# Changing a minibinder against a phosphoglycerate mutase-like protein

A histidine set in a loop is the hallmark of this site: in the phosphoglycerate mutase family, it typically carries a phosphate during catalysis. The target is a phosphoglycerate mutase-like protein from leotiomyceta, possibly just one domain, and the binder is a 92-residue minibinder. None of these binders was made or tested; all structures and binding effects are predictions.

Target sequence: MAGRIHVIRHAEAIHNITKDFTLHDPGLTPLGKSQASALPQTFPHAHKIGLIISSPLRRTIQTTLLAFSHVLDKSYYPDSQGGIPNGAKLVLDPKLQERSAEPCDTGSTREILGKEFPGLEFGVLDEGWIEKARFYAVDDGSVEERARRVRGELKGYVEELRRREGGRERRDVVVVTHGVFMRFLVGDQGFDLPKAEWKSFYVEEGNGGSILVPVGGGD

Starting binder: MSVKERILEAGRIWLKKNKIKNAEEVIEGTEETLDEVSEEDLDQLAKDTEGFSPASTFYSFLSFVIMKGYDVPEPLIEIYELFQRLGEDDPH

Predicted complex (target, then binder):
């Protein structure tokens, strides 16, 4: 059976409520931390997760760790902090970052992230993503290209997880990302997902490449 | 300025900007709630709100004390819910 893509919007961050967009890379509010920590009680697919791919903005990393640290393989997150044997892979992918160039949507350096999240490795992050330029520019075309590449990579991840032998049940992919970017990712500019909520998709081939198709058909 | 003083000042600024009719009642409730907050939690609030605007400081305080389970007067609950309604449509 083909694995699913679960697209999750990060939990409440301070700029969402107060609209103080000048705060650089803000983290979750206390309510946001509570929302993220409660997600395992309402998200029925945690045992199926083989890969989590997250934006490297602080609020999305915080959402990921609060919701899924006990799902992550110990090679990606230390068992002293919740990682498990035979758990999910973790990928930090700047292609998932929010669209705007406001300070609130601008990332932090590897050094800052490493200090805040000592159980994770950030050495693979290219710091060019922070400047919101070139591939990471904020215009619709650039953001659509990021989304197109993510959809193609999601197809690859799902196929890789499906081919694993030995009765491994972890075939699903979680994507932790942001409200505007997810509209491009799912191909629906009217798409609106509450903070710390999720929507499931299959990845399929369409005319112009991979597309995300809602689970249940009636959405 | 202590974190208590910063939170109270932030509350006054925000309440005035938003023309809250019962602002005095909200500030009195804020003082009462702050008097119940442990020193450890006050230290965490100070760290968490460093550099925040008045709105961000005051909301962070409200969210913190409610989520931690402190006994919070009804006027503060109403302000907390108002903040959430005002932020409801933000996509960031």
């Amino acid at each position: 059976m083909a694995g699913r893509i679960h697209v999750i919007r990060h939990a409440e961050a301070i700029h969402n409520i107060t609209k103080d967009f000048t705060l650089h890379d803000p983290g979750l509010t206390p309510l946001g931390k509570s929302q993220a920590s409660a997600l395992p009680q309402t998200f029925p697919h945690a045992h199926k997760i083989g890969l989590i791919i997250s934006s490297p903005l602080r609020r999305t990393i915080q959402t990921t760790l609060l919701a899924f640290s006990h799902v992550l393989d110990k090679s990606y997150y230390p068992d002293s902090q919740g990682g498990i044997p035979n758990g999910a892979k973790l990928v930090l992918d700047p292609k998932l970052q929010e669209r705007s160039a406001e300070p609130c949507d601008t990332g932090s350096t590897r050094e800052i992230l490493g200090k805040e999240f000592p159980g994770l490795e950030f050495g693979v992050l290219d710091e060019g993503w922070i400047e919101k330029a070139r591939f990471y520019a904020v215009d619709d075309g650039s953001v659509e290209e990021r989304a197109r590449r993510v959809r193609g990579e999601l197809k690859g991840y799902v196929e890789e997880l499906r081919r694993r032998e030995g009765g491994r049940e972890r075939r699903d992919v979680v994507v932790v990302t942001h409200g505007v970017f997810m509209r491009f990712l799912v191909g629906d500019q009217g798409f609106d997902l509450p903070k710390a909520e999720w929507k499931s998709f299959y990845v399929e081939e369409g005319n112009g490449g991979s597309i995300l198709v809602p689970v249940g058909g009636g959405d | 300025m202590s974190v208590k003083e910063r939170i109270l000042e932030a509350g006054r600024i925000w309440l005035k900007k938003n023309k809250i009719k019962n602002a005095e009642e909200v500030i009195e409730g804020t003082e009462e709630t702050l008097d119940e907050v442990s020193e450890e939690d006050l230290d965490q609030l100070a760290k968490d709100t460093e550099g925040f605007s008045p709105a961000s400081t005051f909301y962070s305080f409200l969210s913190f004390v409610i989520m931690k389970g402190y006994d919070v007067p009804e006027p503060l609950i109403e302000i907390y819910e108002l903040f959430q309604r005002l932020g409801e449509d933000d996509p960031h």

The binder's last residue, H92, reaches that histidine, the target's H10, while its fourth and fifth helices lie near target residues I14, I17, T18, P30 and L31. Each trial alters the working design, the best binder so far, and is compared with it. Changes are dropped unless stated otherwise.

## Trial 1: S56Y and Y59M

What follows from making S56Y and Y59M together in the fourth helix? S56 touches the target's I14 and hydrogen-bonds to T18. Y59 hydrogen-bonds to the target's E12 and lies against E12, I14, I17 and T29.

The pair is predicted to be severely damaging, and the binder cannot be placed reliably. Tyrosine may be too bulky at 56, and methionine lacks the ring and hydroxyl at 59, but their effects cannot be separated.

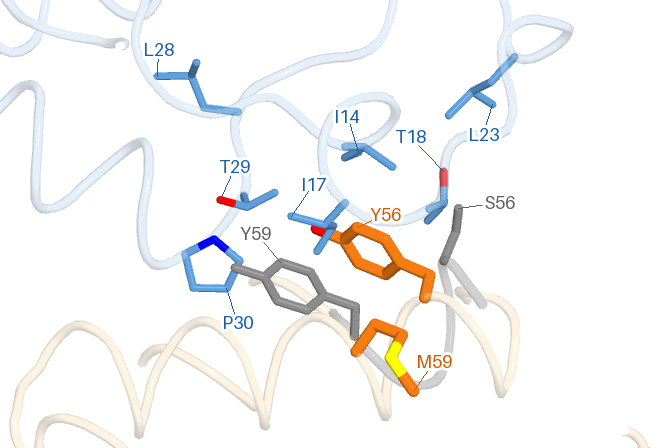
S56Y and Y59M near target residues I14, I17, T18 and T29, with old side chains gray, new ones orange and the target's residues blue. Throughout, dashed lines are the polar contacts of just the one model drawn; the text follows the consensus of the predictions, so the two can differ.

## Trial 2: S63M

How does S63M fare? S63, in the fourth helix, rests on the target's P30 and hydrogen-bonds to the backbone of L31.

Predicted affinity is far lower, with no dependable binding arrangement. A serine this close to the target's backbone probably leaves little room, and methionine cannot replace its hydroxyl.

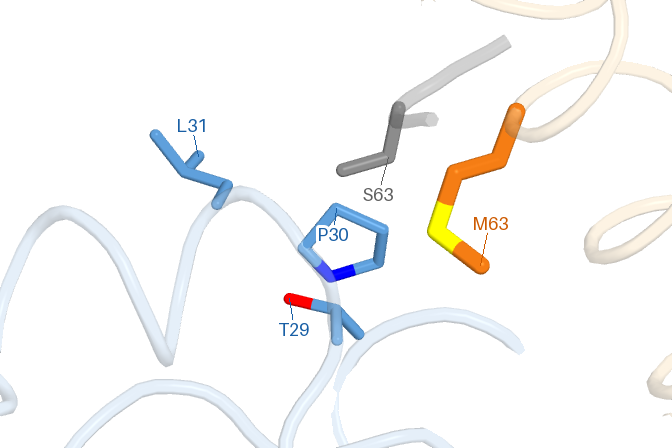
S63M beside target residues T29, P30 and L31.

## Trial 3: F52I and F64T

What do F52I and F64T do? F52, in a loop, covers the target's I14 and L23, while F64, in the fourth helix, covers P30.

Together they are predicted to be very damaging. I52 reaches only L23, T64 just grazes P30, and the binder's H92 loses a backbone hydrogen bond to N16. Both shorter side chains seem to leave nonpolar surface uncovered, and either could be responsible.

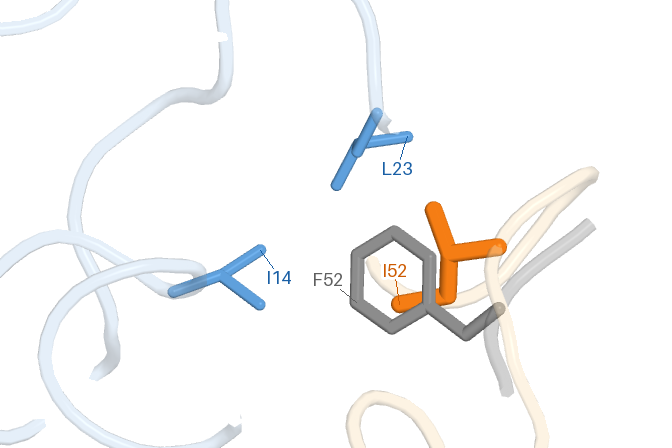
F52I with target residues I14 and L23.

## Trial 4: T33V

What is the effect of T33V? The binder's T33 sits in its second helix and has no lasting contact with the target.

The change is predicted to be tolerated, with affinity about the same. Valine, similar in shape, also stays clear of the target. The binder's L86 loses a backbone hydrogen bond to K19 at no evident cost.

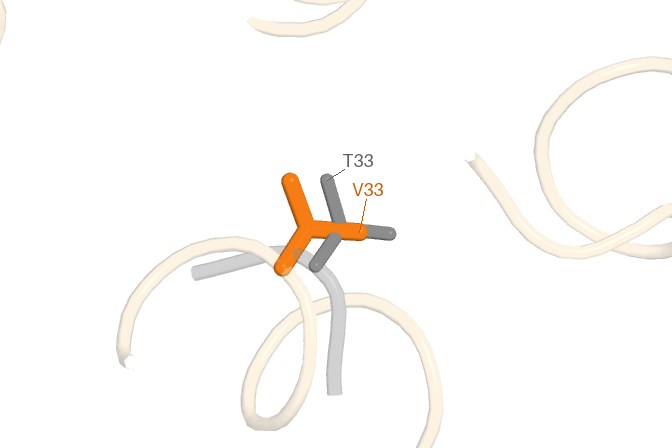
T33V, with no target residue near enough to be drawn.

## Trial 5: A55L

How does the interface respond to A55L? A55, in the fourth helix, presses against the target's T18.

Predicted affinity falls sharply, and the binder's placement becomes uncertain. The gap beside T18 probably fits a methyl group and little more.

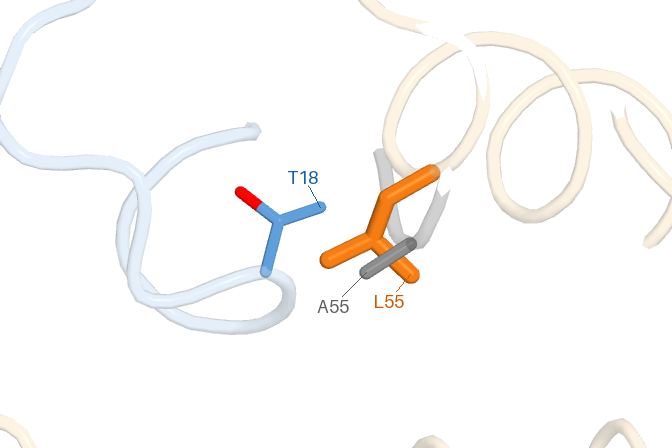
A55L next to target residue T18.

## Trial 6: F64I and D90N

What comes of pairing F64I with D90N? F64 lies on the target's P30. D90, in the binder's tail, touches the target's N16 and F21, hydrogen-bonding to N16 and, through its own backbone, to R9.

Predicted affinity is much lower. I64 still meets P30, and N90 keeps the same neighbors, now bonding to N16's backbone. The binder's S63, however, loses its bond to L31, and Y59 trades packing against E12 for T18. This suggests a shifted fourth helix, though neither change is isolated.

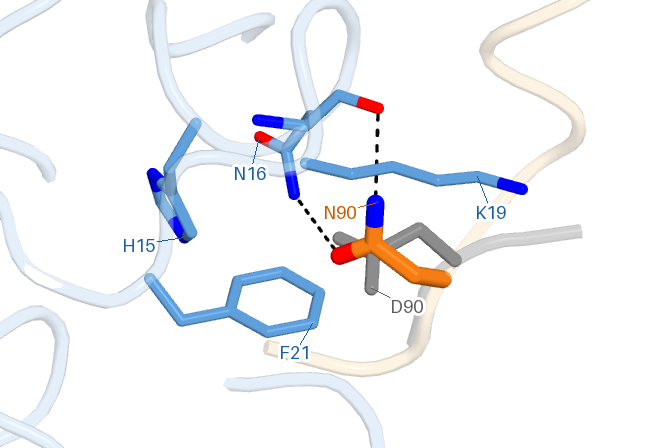
D90N among target residues H15, N16, K19 and F21.

## Trial 7: M67L

What does M67L do? M67, in the fourth helix, spans the target's P30 and L31.

It is predicted to be highly damaging. L67 keeps L31 but lets go of P30, perhaps because leucine has a shorter reach. The binder's D48 gains a salt bridge to the target's K33, and H92's backbone bond moves from N16 to H15, without making up the loss.

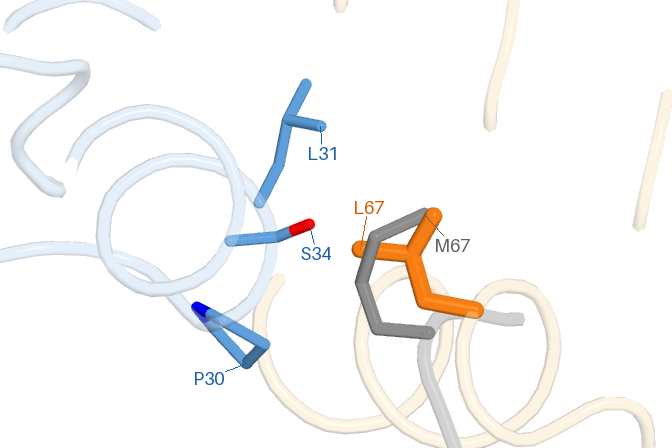
M67L near target residues P30, L31 and S34.

## Trial 8: Y80F and D90N

How do Y80F and D90N fare together? Y80, in the fifth helix, only brushes the target's L31. D90 hydrogen-bonds to the target's R9 and N16 and lies beside F21.

The pair is predicted to be advantageous, and both changes enter the working design. F80 still skims L31, while N90 keeps the bond to R9 and bonds to the backbones of H15 and N16. Either those bonds or the removal of a hydroxyl near greasy L31 might help. Since D90N appears here too, F64I becomes the likelier culprit in trial 6.

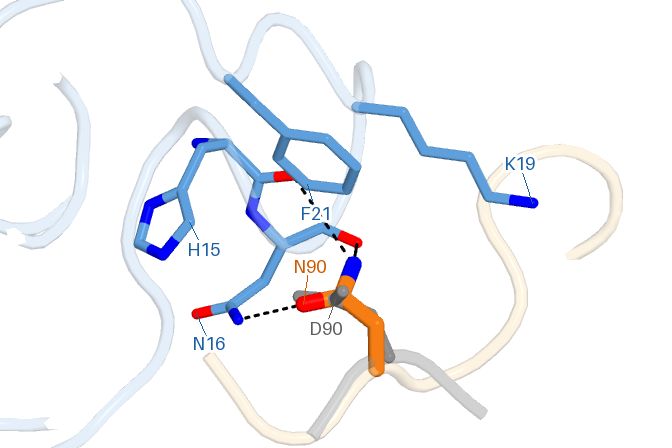
D90N with target residues H15, N16, K19 and F21.

## Trial 9: G87A

What happens with G87A? G87, in the loop after the fifth helix, makes only glancing contact with the target's N16, I17 and K19.

Predicted affinity is higher, and the working design takes on A87. Its methyl group settles against I17, plausibly filling a small gap while making the backbone less flexible.

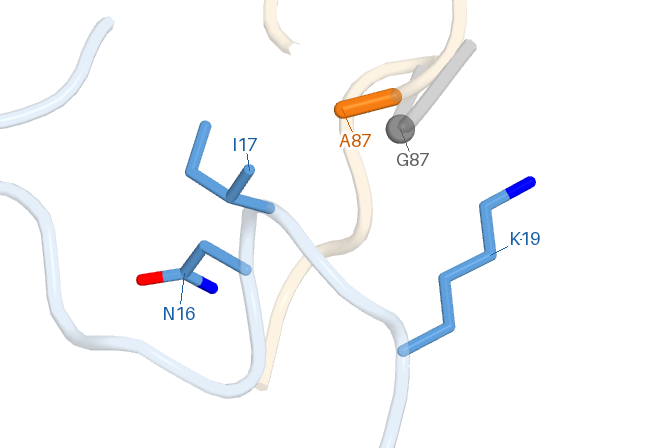
G87A beside target residues N16, I17 and K19.

## Trial 10: Y59D

How does Y59D play out? Y59 lies among the target's I14, I17 and T29 and hydrogen-bonds to E12.

The change is predicted to be severely damaging, leaving no trustworthy model of the complex. Aspartate gives up the ring's broad contact and would bring negative charge near E12, both likely penalties.

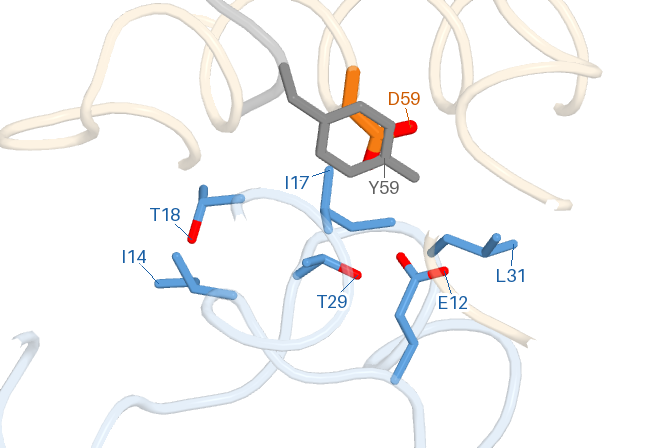
Y59D amid target residues E12, I14, I17 and T29.

## Trial 11: A55M and F83N

What results from A55M with F83N? A55 abuts the target's T18, and F83, in the fifth helix, leans on I17.

Predicted affinity drops steeply. M55 hardly meets T18, N83 hardly meets I17, and the binder's Y59 no longer packs against E12. Methionine may fit poorly at 55, as leucine seemed to, and polar asparagine is a poor partner for isoleucine. Their shares are unknown.

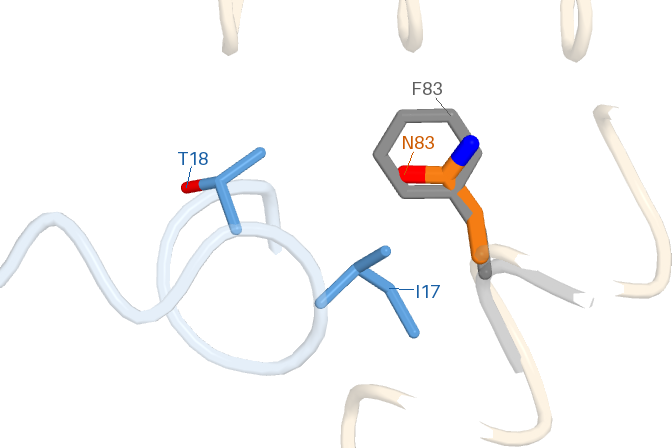
F83N near target residues I17 and T18.

## Trial 12: S60W

What is the effect of S60W? S60, in the fourth helix, scarcely reaches the target's I14 and P30.

This change is predicted to be advantageous and joins the working design. Tryptophan spreads across I14, L28, T29 and P30. Serine apparently left open space there, which a broad ring can fill to bury nonpolar surface.

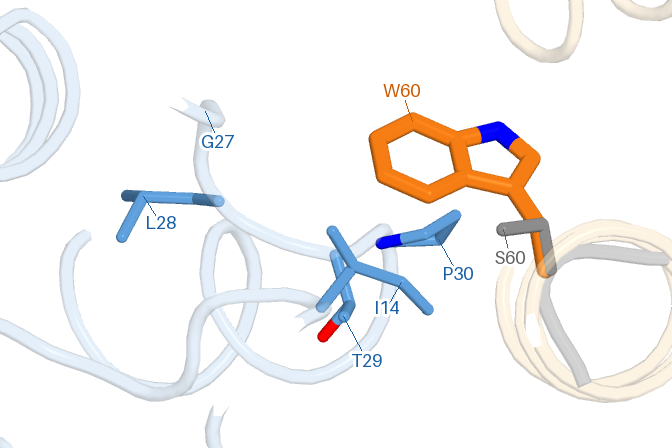
S60W with target residues I14, G27, L28, T29 and P30.

## Trial 13: F64M and A87L

What do F64M and A87L do together? F64 rests against the target's P30, and A87 against I17.

Predicted affinity is lower. Both new side chains keep those partners, and the binder's N90 gains a backbone hydrogen bond to N16, so the contacts do not explain the decline. Either change could be at fault.

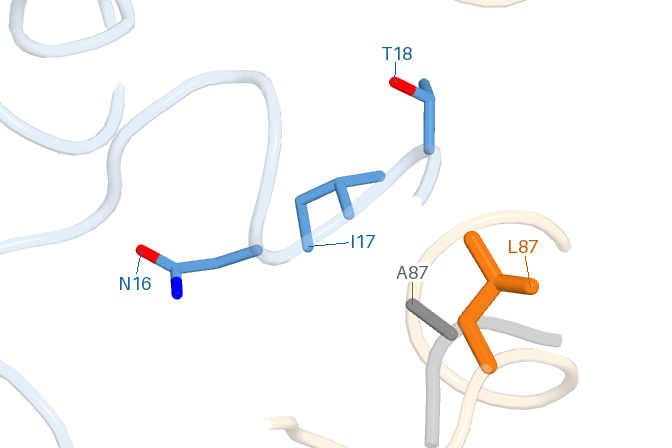
A87L beside target residues N16, I17 and T18.

## Trial 14: Y59V

How does Y59V fare? Y59 touches the target's I14, I17 and T29, with its hydroxyl bonded to E12.

The change is predicted to be damaging. V59 touches only I17 and T18. The binder's S56 loses I14 and T18, and F52 loses L23, although L86 gains contact with I17 and K19. The binder seems to resettle around the smaller side chain, suggesting that nonpolar character alone cannot replace tyrosine's reach and hydrogen bond.

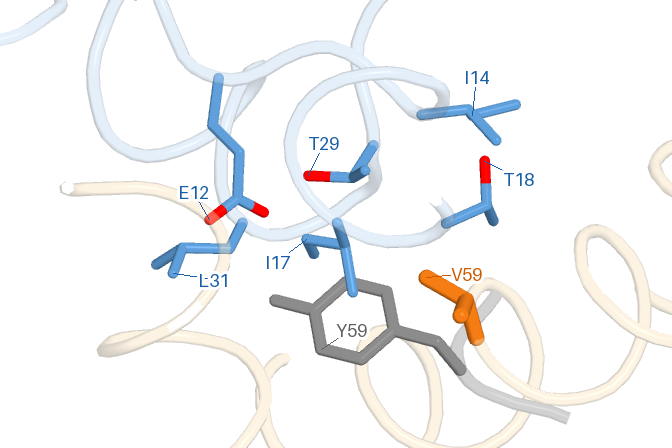
Y59V among target residues E12, I14, I17, T18 and T29.

## Trial 15: S56F and A87W

What follows from S56F and A87W? S56 touches the target's I14 and hydrogen-bonds to T18, while A87 sits against I17.

Predicted affinity is far lower, and no reliable binding mode emerges. Either ring could crowd the interface. That reading agrees with the earlier enlargements at 56 and 87, though each of those also came with a second change.

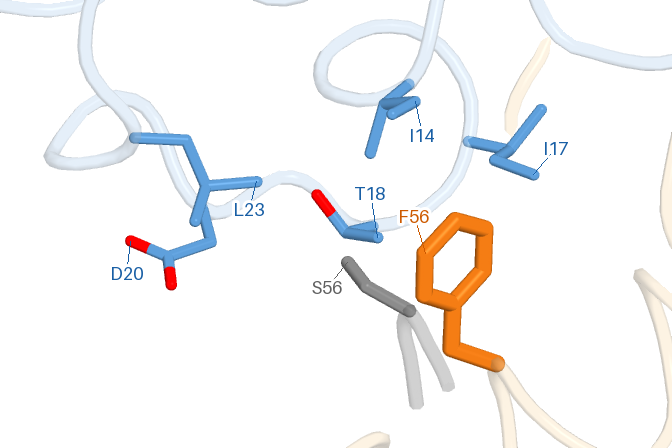
S56F near target residues I14, I17, T18, D20 and L23.

## Trial 16: W60Y

What does W60Y do? W60 lies across the target's I14, L28, T29 and P30.

Predicted affinity is essentially unchanged, and W60 stays. Tyrosine misses L28 but keeps the other partners, so covering them with an aromatic ring probably supplies most of the benefit.

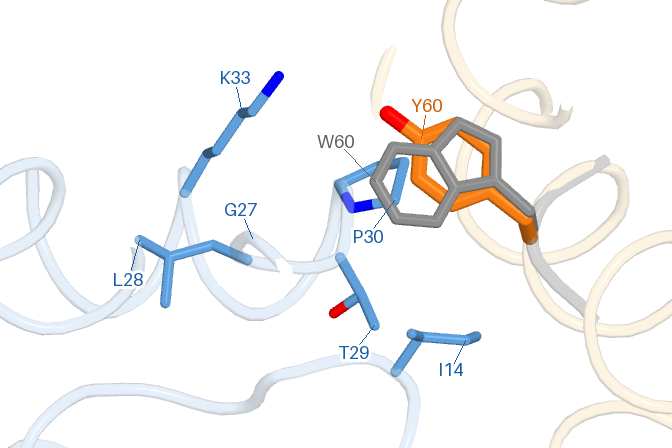
W60Y with target residues I14, L28, T29 and P30.

## Trial 17: P91K

How does the tail respond to P91K? P91 touches the target's G179 and V180 and makes a backbone-to-backbone hydrogen bond with G179.

The change is predicted to be tolerated, without a gain, so P91 remains. Lysine preserves those contacts and forms a salt bridge with the target's D192, but it also approaches the positive R9 and R183, and the binder's N90 loses its bond to R9. These effects may roughly cancel.

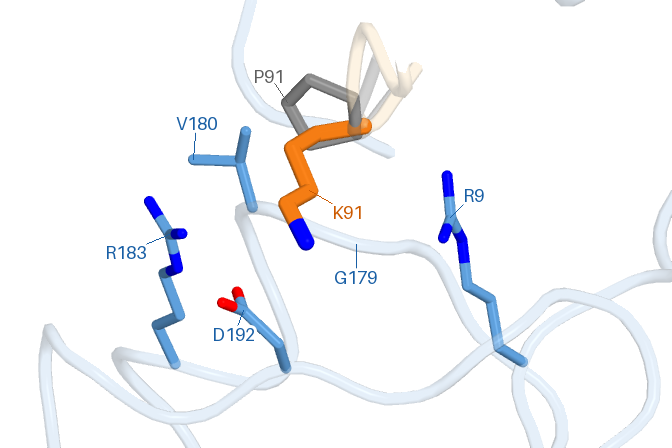
P91K among target residues R9, G179, V180, R183 and D192.

## Trial 18: M67F and F83M

What comes of M67F with F83M? M67 contacts the target's P30 and L31, and F83 contacts I17.

Predicted affinity stays about level, and neither change is kept. F67 holds P30 and L31 and adds S34, whereas M83 only grazes I17. A gain may offset a loss, or both changes may be neutral.

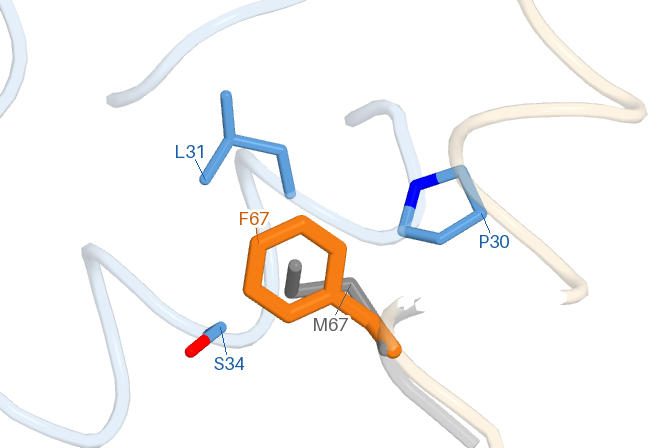
M67F beside target residues P30, L31 and S34.

## The final design

The best design carries S60W, Y80F, G87A and D90N. Its predicted affinity is far higher than the starting binder's, and its interface is modelled with confidence.

Final binder: MSVKERILEAGRIWLKKNKIKNAEEVIEGTEETLDEVSEEDLDQLAKDTEGFSPASTFYWFLSFVIMKGYDVPEPLIEIFELFQRLAEDNPH

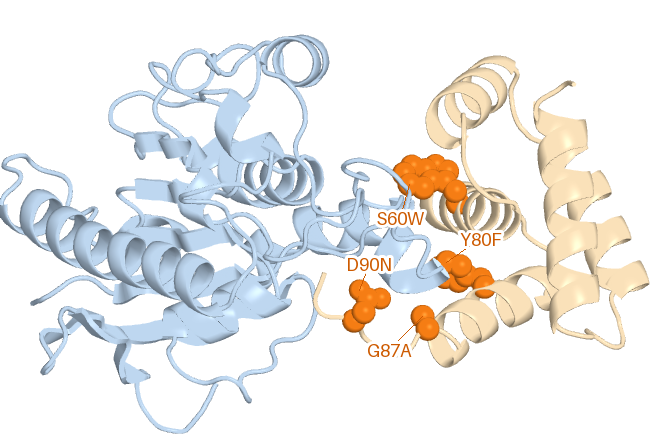
The whole final complex, with the target pale blue, the binder pale orange and side chains that differ from the start as orange spheres.

## What this target wants

The predictions favor broad nonpolar cover of the target's I14, I17, P30 and L31, mostly from the binder's fourth helix. That means tyrosine at 59, which also bonds to E12, and tryptophan or tyrosine at 60. Position 67 seems to need enough reach for both P30 and L31, as methionine and phenylalanine have. Phenylalanine is the safest choice at 52, 64 and 83, although these were changed only in pairs.

Between the large residues, the predictions favor small ones: alanine at 55 and 87 against the target's T18 and I17, and serine at 56 and 63 for hydrogen bonds to T18 and the backbone of L31. F80 and N90 are favored as a pair. In the final model, the binder's tail adds salt bridges from E88 to the target's K19 and from D89 to R9 and K195, while H92 bonds to H10, H15 and D105. Those three binder positions were never varied.

The predictions argue against bulk at 55 and 63, and probably at 56 and 87, against a short or acidic side chain at 59, and against changes that uncover the target's P30.